The target is a carrier domain-containing protein from Pseudomonas, possibly a single domain of it. The binder, an antibody Fv, meets it at a site made of helices, strands and loops.

Target sequence: MTPHFIRQLVIHTICNVTGAPPEEVTAVDRVELNTRDWEQVFSRLEATLDIQTGMLTSAERSFSIDALTCVLHTKQTDDMIT

Starting Fv: VH: QVQLVQSGAEVKKPGSSVKVSCKASGGTSNYYYISWVRQAPGQGLEYLGEVRLSNGNYNYNKKFKGRVTITADKSTSTAYMELSSLRSEDTAVYYCARGPESVNVDLGGLEYWGQGTMVTVSS VL: DVVMTQSPLSLPVTLGQPASISCRSSQSLTDSSGNTYLNWFQQRPGQSPRRLIYKASTRDSGVPDRFSGSGSGTDFTLKISRVEAEDVGVYYCMQNFDDVYTFGQGTKLEIK

The two are predicted to dock like this:
């Protein structure tokens, strides 16, 4: 997938998990959710892209959409699971 | 103006259940959490759990292990807390409180509070 | 669960004098991005709690500037620069770092 498509997937996944509108999600530099919401977001993204990121820790609540998109794109193209 | 309006006081017998409602109004969205906190007479504050109004995502304090059920009806902007197998030590004022309307949790927790609902458990 | 410990539990203060309330957590409340999940509440007699401070030091809208919060990691302080009669009540710290929110025991502020 292109980085642009992955970025839209990230935004829409956050919107679907939280119920927040896209304009709220894209208006912030970093998205800050509670741990349960991030677990749902990462679970859905990793399942959709068939990857494992390892980015979510119990202390991490804040992610940049652009940075997350970059990691997801890199993980998908490298396909470290072979 | 954000308001949280709770249902009226209740008197219950031990072993029964109580269901308290919390209607939120004056907000612009429904993607915030409604939390439940109780206070026994002359005592401090104790968190019971929360529900995200928009999707029903929830968390419970494990201390209440299977006795608490927290639900949401987003069409009416109302959260519900049900506590079962009531004991005399469950006598308390039960508050609902609302989290931020932002995706950013750095606005802190429990910004707005309901008026409280007195639940008395006596035999 | 994160244990929150307040001191003092009772705080008699002369009107117009400063007051200071301490709160300590059993673990750090600061995430890897530097956000601190510590809140202060005031409960006046017969009323619901009111949030005064969030993120350890950010004052809510409508809260007088005589209230200030400070601290990071595990040690936090609420200060009232000049106590007024309407400040009587119980003050609670609360952490929302963990999924299960926990409160301090409360500090009863009273005018002596």
């Amino acid at each position: 997938m292109t980085p642009h498509f992955i970025r839209q997937l990230v935004i829409h996944t956050i919107c679907n998990v939280t119920g927040a509108p896209p304009e709220e999600v894209t208006a912030v530099d970093r998205v800050e959710l509670n741990t349960r919401d991030w677990e749902q977001v990462f679970s859905r993204l990793e399942a959709t892209l068939d990857i494992q990121t390892g980015m979510l820790t119990s202390a991490e609540r804040s992610f940049s959409i652009d940075a997350l998109t970059c990691v997801l794109h890199t993980k998908q193209t490298d396909d470290m699971i072979t | 103006q954000v308001q949280l309006v709770q249902s009226g006081a209740e008197v219950k017998k031990p072993g029964s259940s109580v269901k308290v409602s919390c209607k939120a109004s004056g907000g612009t969205s429904n993607y915030y959490y409604i939390s439940w906190v109780r206070q026994a007479p002359g005592q401090g504050l104790e968190y019971l759990g929360e529900v995200r109004l928009s999707n029903g995502n929830y968390n419970y304090n494990k201390k209440f292990k299977g006795r608490v059920t927290i639900t949401a009806d987003k069409s009416t902007s109302t959260a519900y807390m049900e506590l079962s197998s009531l004991r005399s030590e469950d006598t308390a004022v039960y508050y609902c409180a609302r989290g931020p309307e932002s995706v950013n949790v750095d606005l802190g927790g429990l910004e707005y509070w309901g008026q409280g609902t007195m639940v008395t458990v006596s035999s | 669960d994160v244990v929150m410990t307040q001191s003092p539990l009772s705080l008699p203060v002369t009107l117009g004098q400063p007051a200071s309330i301490s709160c300590r957590s059993s673990q750090s409340l600061t995430d890897s991005s530097g956000n601190t999940y510590l809140n202060w509440f005031q409960q006046r007699p017969g009323q619901s709690p009111r949030r005064l401070i969030y993120k350890a030091s950010t004052r809510d809208s409508g809260v007088p500037d005589r209230f200030s919060g400070s601290g990071s990691g595990t040690d936090f302080t609420l200060k009232i620069s000049r106590v007024e009669a309407e400040d009587v009540g119980v003050y609670y710290c609360m952490q929302n770092f963990d999924d299960v929110y926990t409160f301090g025991q409360g500090t009863k502020l009273e005018i002596k």

The site runs from target Val17 to Gln40, with a separate stretch from Ala59 to Ser62. Binder residues are marked HC (heavy chain) or LC (light chain) and numbered sequentially along each chain; unmarked residues are the target's. All structures and binding effects here are computed, and none is an experimental measurement. Each mutant is made from, and compared with, the best design so far, called the reference.

What does HC Y31D + HC Y33R + LC N35D do to the starting Fv?

Prediction: The combination is computed to be strongly unfavorable. No reliable pose emerges, but in the reference HC Tyr31 lies against Gly19, Ala20, Pro21 and Glu24, and HC Tyr33 hydrogen-bonds to Asn34 and Asp37. Losing these rings may hurt, as may placing acids near Glu24 and Glu32.

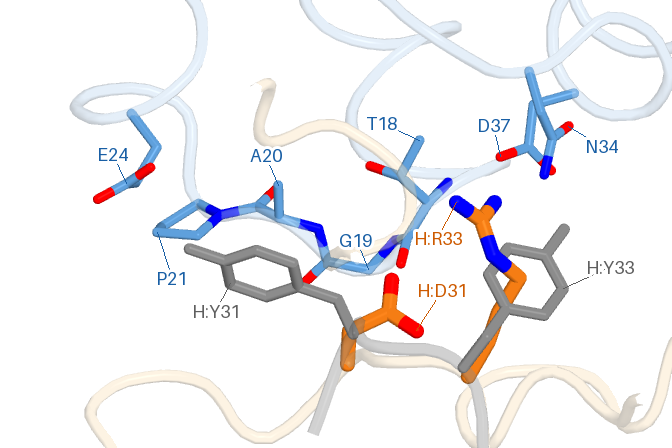
HC Y31D + HC Y33R on the reference pose near Glu24, Asn34 and Asp37, with old side chains gray, new ones orange and target residues blue. The close-ups each come from a single predicted structure, whose polar contacts are dashed; only those that persist from model to model count as bonds in the text.

How does HC R52T, a small polar residue in place of arginine, fare?

Prediction: It is computed to be roughly neutral. HC Arg52 packs against Thr18 and forms a salt bridge with Asp37, whereas threonine hydrogen-bonds to Asn34. That bond, with new ones from HC Ser29 to Glu24 and HC Asn30 to the Gly19 backbone, may offset the loss.

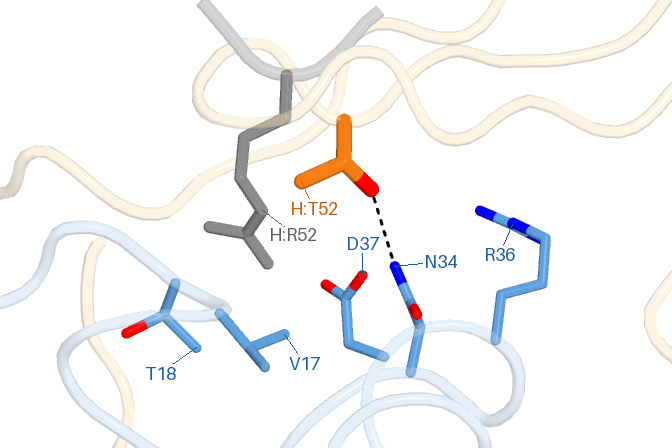
HC R52T beside Thr18, Asn34 and Asp37.

What follows from HC N104R + LC S32I?

Prediction: Computed binding hardly changes. HC residue 104 trades its contacts with Glu32 for packing against Val28, and LC residue 32 loses its hydrogen bond to Glu60. A new backbone bond between HC Val103 and Glu32 may compensate.

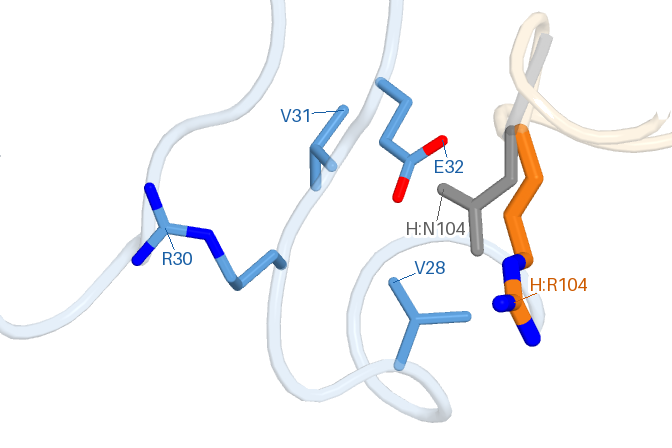
HC N104R near Val28 and Glu32.

What if HC Y33F + HC N57L + LC D98W makes the surface more hydrophobic?

Prediction: This mutant is computed to be unfavorable. Its pose is uncertain, but phenylalanine lacks the hydroxyl that HC Tyr33 offers Asn34 and Asp37, and leucine cannot copy the hydrogen bonds of HC Asn57 to Asp37 and Gln40. The bulky LC tryptophan near Arg61 could also contribute.

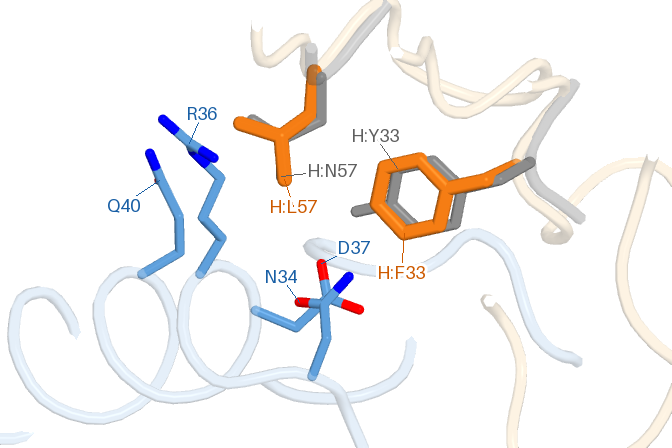
HC Y33F + HC N57L with Asn34, Asp37 and Gln40.

Where does HC Y31T + HC N59G + LC D31W land?

Prediction: The computed effect is about neutral. LC Trp31 rests on Ala59 and Arg61, which the aspartate only grazes. However, HC Thr31 keeps only Ala20 among the tyrosine's partners, and HC Gly59 gives up a hydrogen bond to Arg36, so gains and losses plausibly cancel.

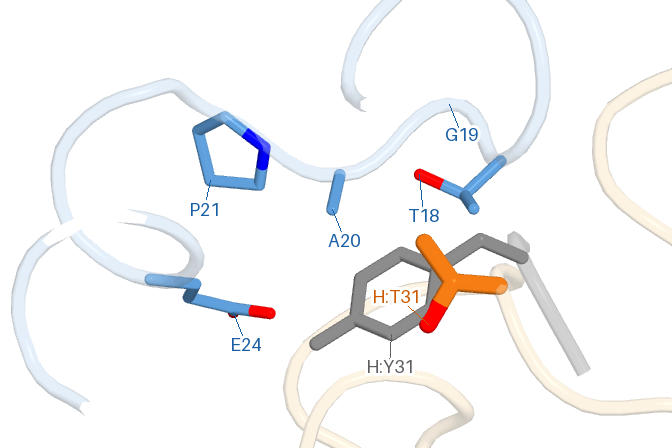
HC Y31T beside Gly19, Ala20, Pro21 and Glu24.

How does the interface respond to HC R52H + LC F97I?

Prediction: The pair is computed to be very unfavorable, with no dependable pose. Histidine, shorter and mostly uncharged, is unlikely to keep the Asp37 salt bridge, yet threonine loses it at no evident cost. The trouble may instead be the fit of the ring, or a branched LC Ile97 disturbing that position's backbone bond to Arg61.

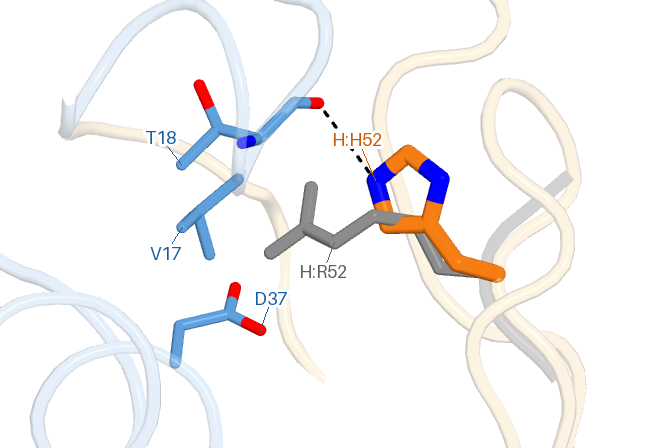
HC R52H near Val17, Thr18 and Asp37.

Does HC S54N make a difference?

Prediction: Essentially none is computed. Serine and asparagine both hydrogen-bond to the Thr18 backbone, so either small polar group appears to serve.

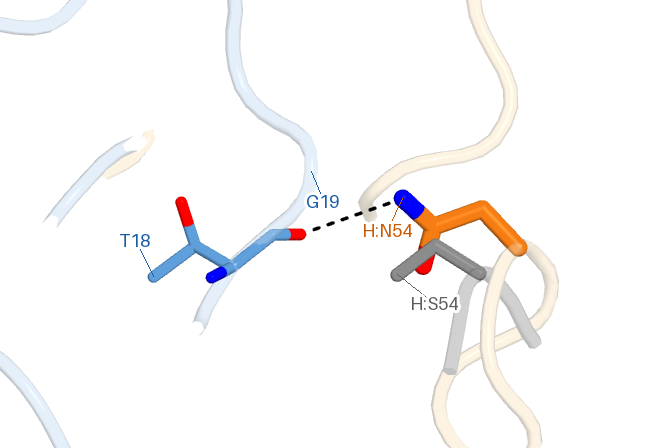
HC S54N next to Thr18 and Gly19.

What comes of HC Y31E + LC F97L?

Prediction: This pair is computed to be favorable and becomes the reference. The mutated residues' own contacts do not explain why: HC Glu31 keeps Gly19 and Ala20 but loses Pro21 and Glu24, while LC residue 97 loses its backbone bond to Arg61. The benefit may be indirect, since HC Glu50 gains a salt bridge with Arg61 and HC Tyr33 now reaches Leu33 and the Asn34 backbone.

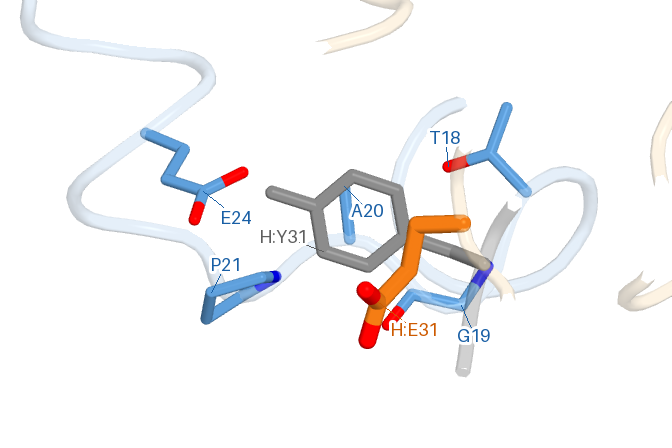
HC Y31E with Gly19, Ala20, Pro21 and Glu24.

How does HC R52G + LC D31E compare with this reference?

Prediction: A strongly unfavorable effect is computed, and the binder cannot be placed with confidence. Glycine removes the side chain that meets Thr18 and Asp37 and may loosen its loop. LC Asp31 forms a salt bridge with Arg30 in the reference, and the longer glutamate might fit that pairing poorly.

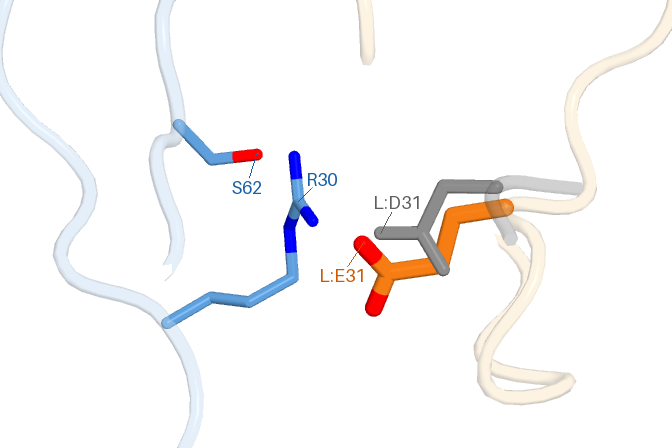
LC D31E on the reference pose, near Arg30 and Ser62.

What happens when HC E50W + HC N59H + LC L97W introduces aromatic rings?

Prediction: Together they are computed to be highly unfavorable. Without a trustworthy pose the cause is uncertain, but tryptophan cannot replace the charge that HC Glu50 pairs with Arg61. The rings may also crowd Arg61 and Asn34, where HC Asn59 packs in the reference.

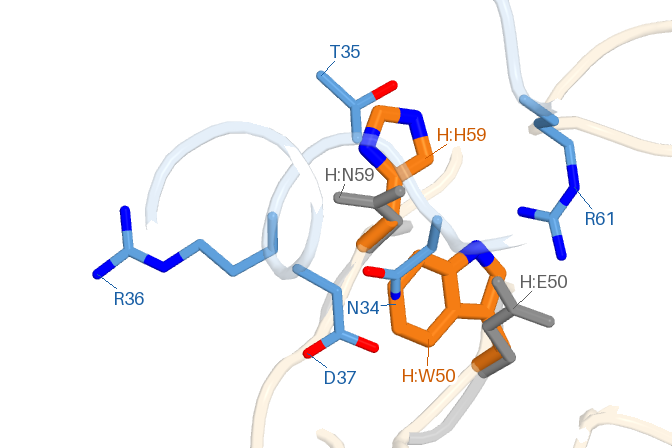
HC E50W + HC N59H on the reference pose, near Asn34 and Arg61.

What is the effect of HC E31Y, a return to the starting residue?

Prediction: It is computed to be favorable and is carried forward. Tyrosine adds Pro21 to the glutamate's contacts with Gly19 and Ala20, and a flat ring probably suits this loop better than an acid near Glu24. The reference now differs from the start only by LC F97L, which isolates that mutation as a predicted gain.

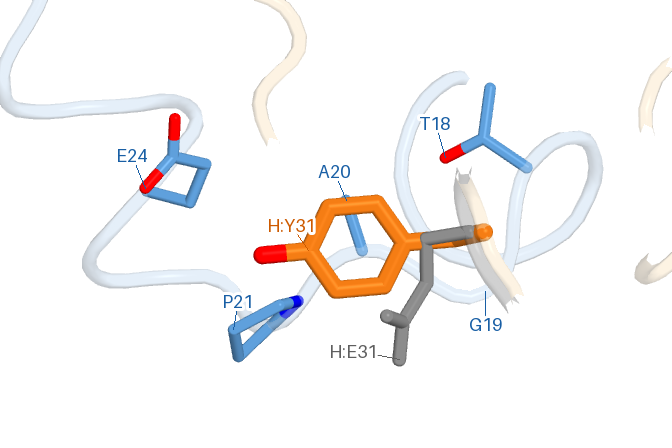
HC E31Y alongside Gly19, Ala20 and Pro21.

How does HC Y58T + HC N104I + LC N96G turn out?

Prediction: The mutant is computed to be strongly unfavorable. HC Ile104 extends the asparagine's Val28 contact to Glu24, Val25 and Val31, and all the mutated positions gain backbone hydrogen bonds. But the binder shifts, HC Tyr33 loses its packing and hydrogen bond with Asn34, and HC Arg52 no longer packs against Asp37. These losses may outweigh the added contacts.

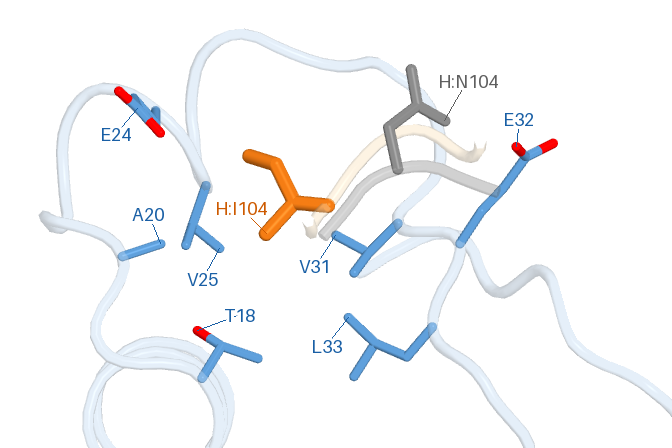
HC N104I near Glu24, Val25, Val31 and Glu32, with the reference binder laid onto the mutant's pose.

What does rearranging the acids with HC N59D + LC D98E + LC D99G do?

Prediction: The set is computed to be favorable and becomes the reference. HC Asp59 hydrogen-bonds to Thr35, previously a partner of LC Asp99, and LC Glu98 settles against Ala59. LC Gly99 gives up a salt bridge to Arg61 but bonds through its backbone to Ala59 and Arg61, perhaps helped by glycine's flexibility. No single mutation can be given the credit.

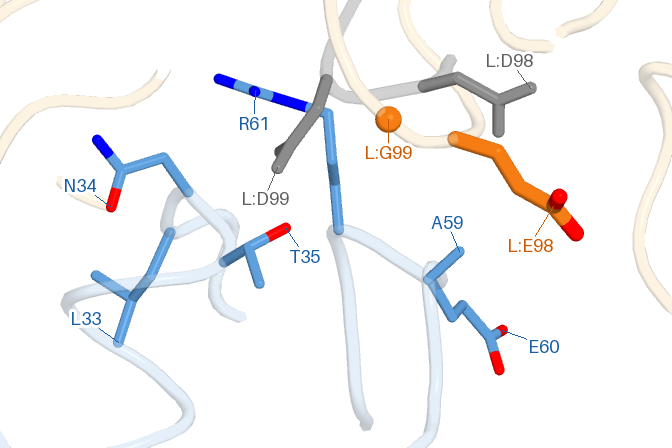
LC D98E + LC D99G with Thr35, Ala59 and Arg61.

Does removing a charge with LC E98M matter?

Prediction: The change is computed to be about neutral. Methionine keeps the Ala59 contact and adds Glu60, suggesting that this position does not need a charge.

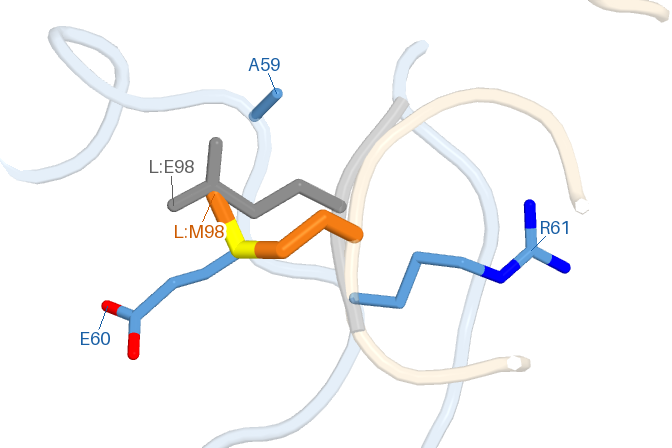
LC E98M beside Ala59, Glu60 and Arg61.

What results from HC Y58T + HC D59N + LC E98G?

Prediction: The computed outcome is unfavorable. HC Asn59 packs against Asn34 instead of bonding to Thr35, LC Gly98 scarcely reaches Ala59, and HC Glu50 loses a hydrogen bond to Asn34. HC residue 58 stays at the fringe of the interface, although an indirect cost there cannot be excluded.

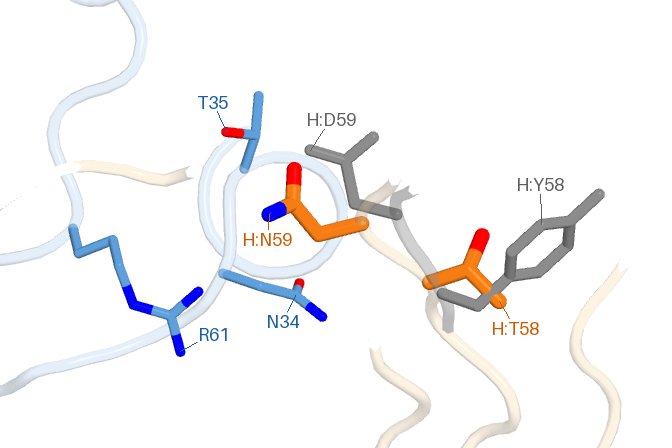
HC Y58T + HC D59N near Asn34, Thr35 and Arg61.

The best design overall carries HC N59D + LC F97L + LC D98E + LC D99G and is computed to be far more favorable than the start.

Final Fv: VH: QVQLVQSGAEVKKPGSSVKVSCKASGGTSNYYYISWVRQAPGQGLEYLGEVRLSNGNYDYNKKFKGRVTITADKSTSTAYMELSSLRSEDTAVYYCARGPESVNVDLGGLEYWGQGTMVTVSS VL: DVVMTQSPLSLPVTLGQPASISCRSSQSLTDSSGNTYLNWFQQRPGQSPRRLIYKASTRDSGVPDRFSGSGSGTDFTLKISRVEAEDVGVYYCMQNLEGVYTFGQGTKLEIK

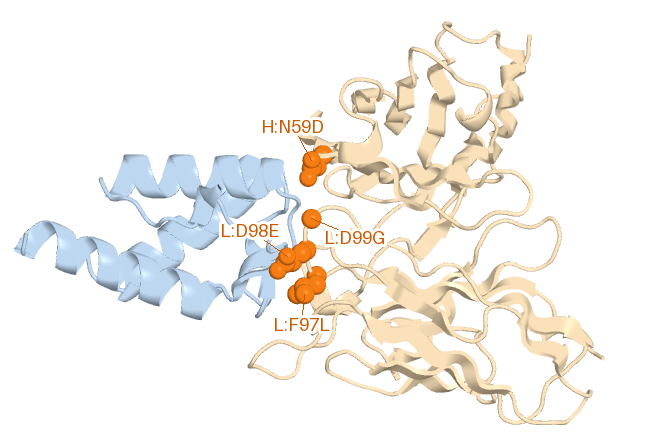
The final complex, with the target pale blue, the binder pale orange and the side chains that differ from the start as orange spheres.

On the heavy chain, the predictions favor an aromatic ring at HC 31 over Gly19 to Pro21, and a polar network around Asn34 and Asp37. That network uses the hydroxyl of HC Tyr33, the amides of HC Asn55 and HC Asn57, and the acids of HC Glu50, which also pairs with Arg61, and HC Asp59, which bonds to Thr35. HC 52 accepts arginine or threonine, and HC 54 serine or asparagine. HC Val103 and HC Val105 add compact hydrophobic packing and backbone bonds along the strand from Arg30 to Glu32.

On the light chain, they favor LC Asp31 and LC Tyr37 facing Arg30, LC Tyr101 bonding to Glu32 and Arg61, and leucine over phenylalanine at LC 97. A side chain long enough to reach Ala59 suits LC 98, alongside glycine at LC 99. Combinations that strip hydrogen-bonding groups from around Asp37, put bulky rings near Asn34 and Arg61 at the expense of HC Glu50, or gain packing while shifting the pose are predicted to weaken binding and are best avoided.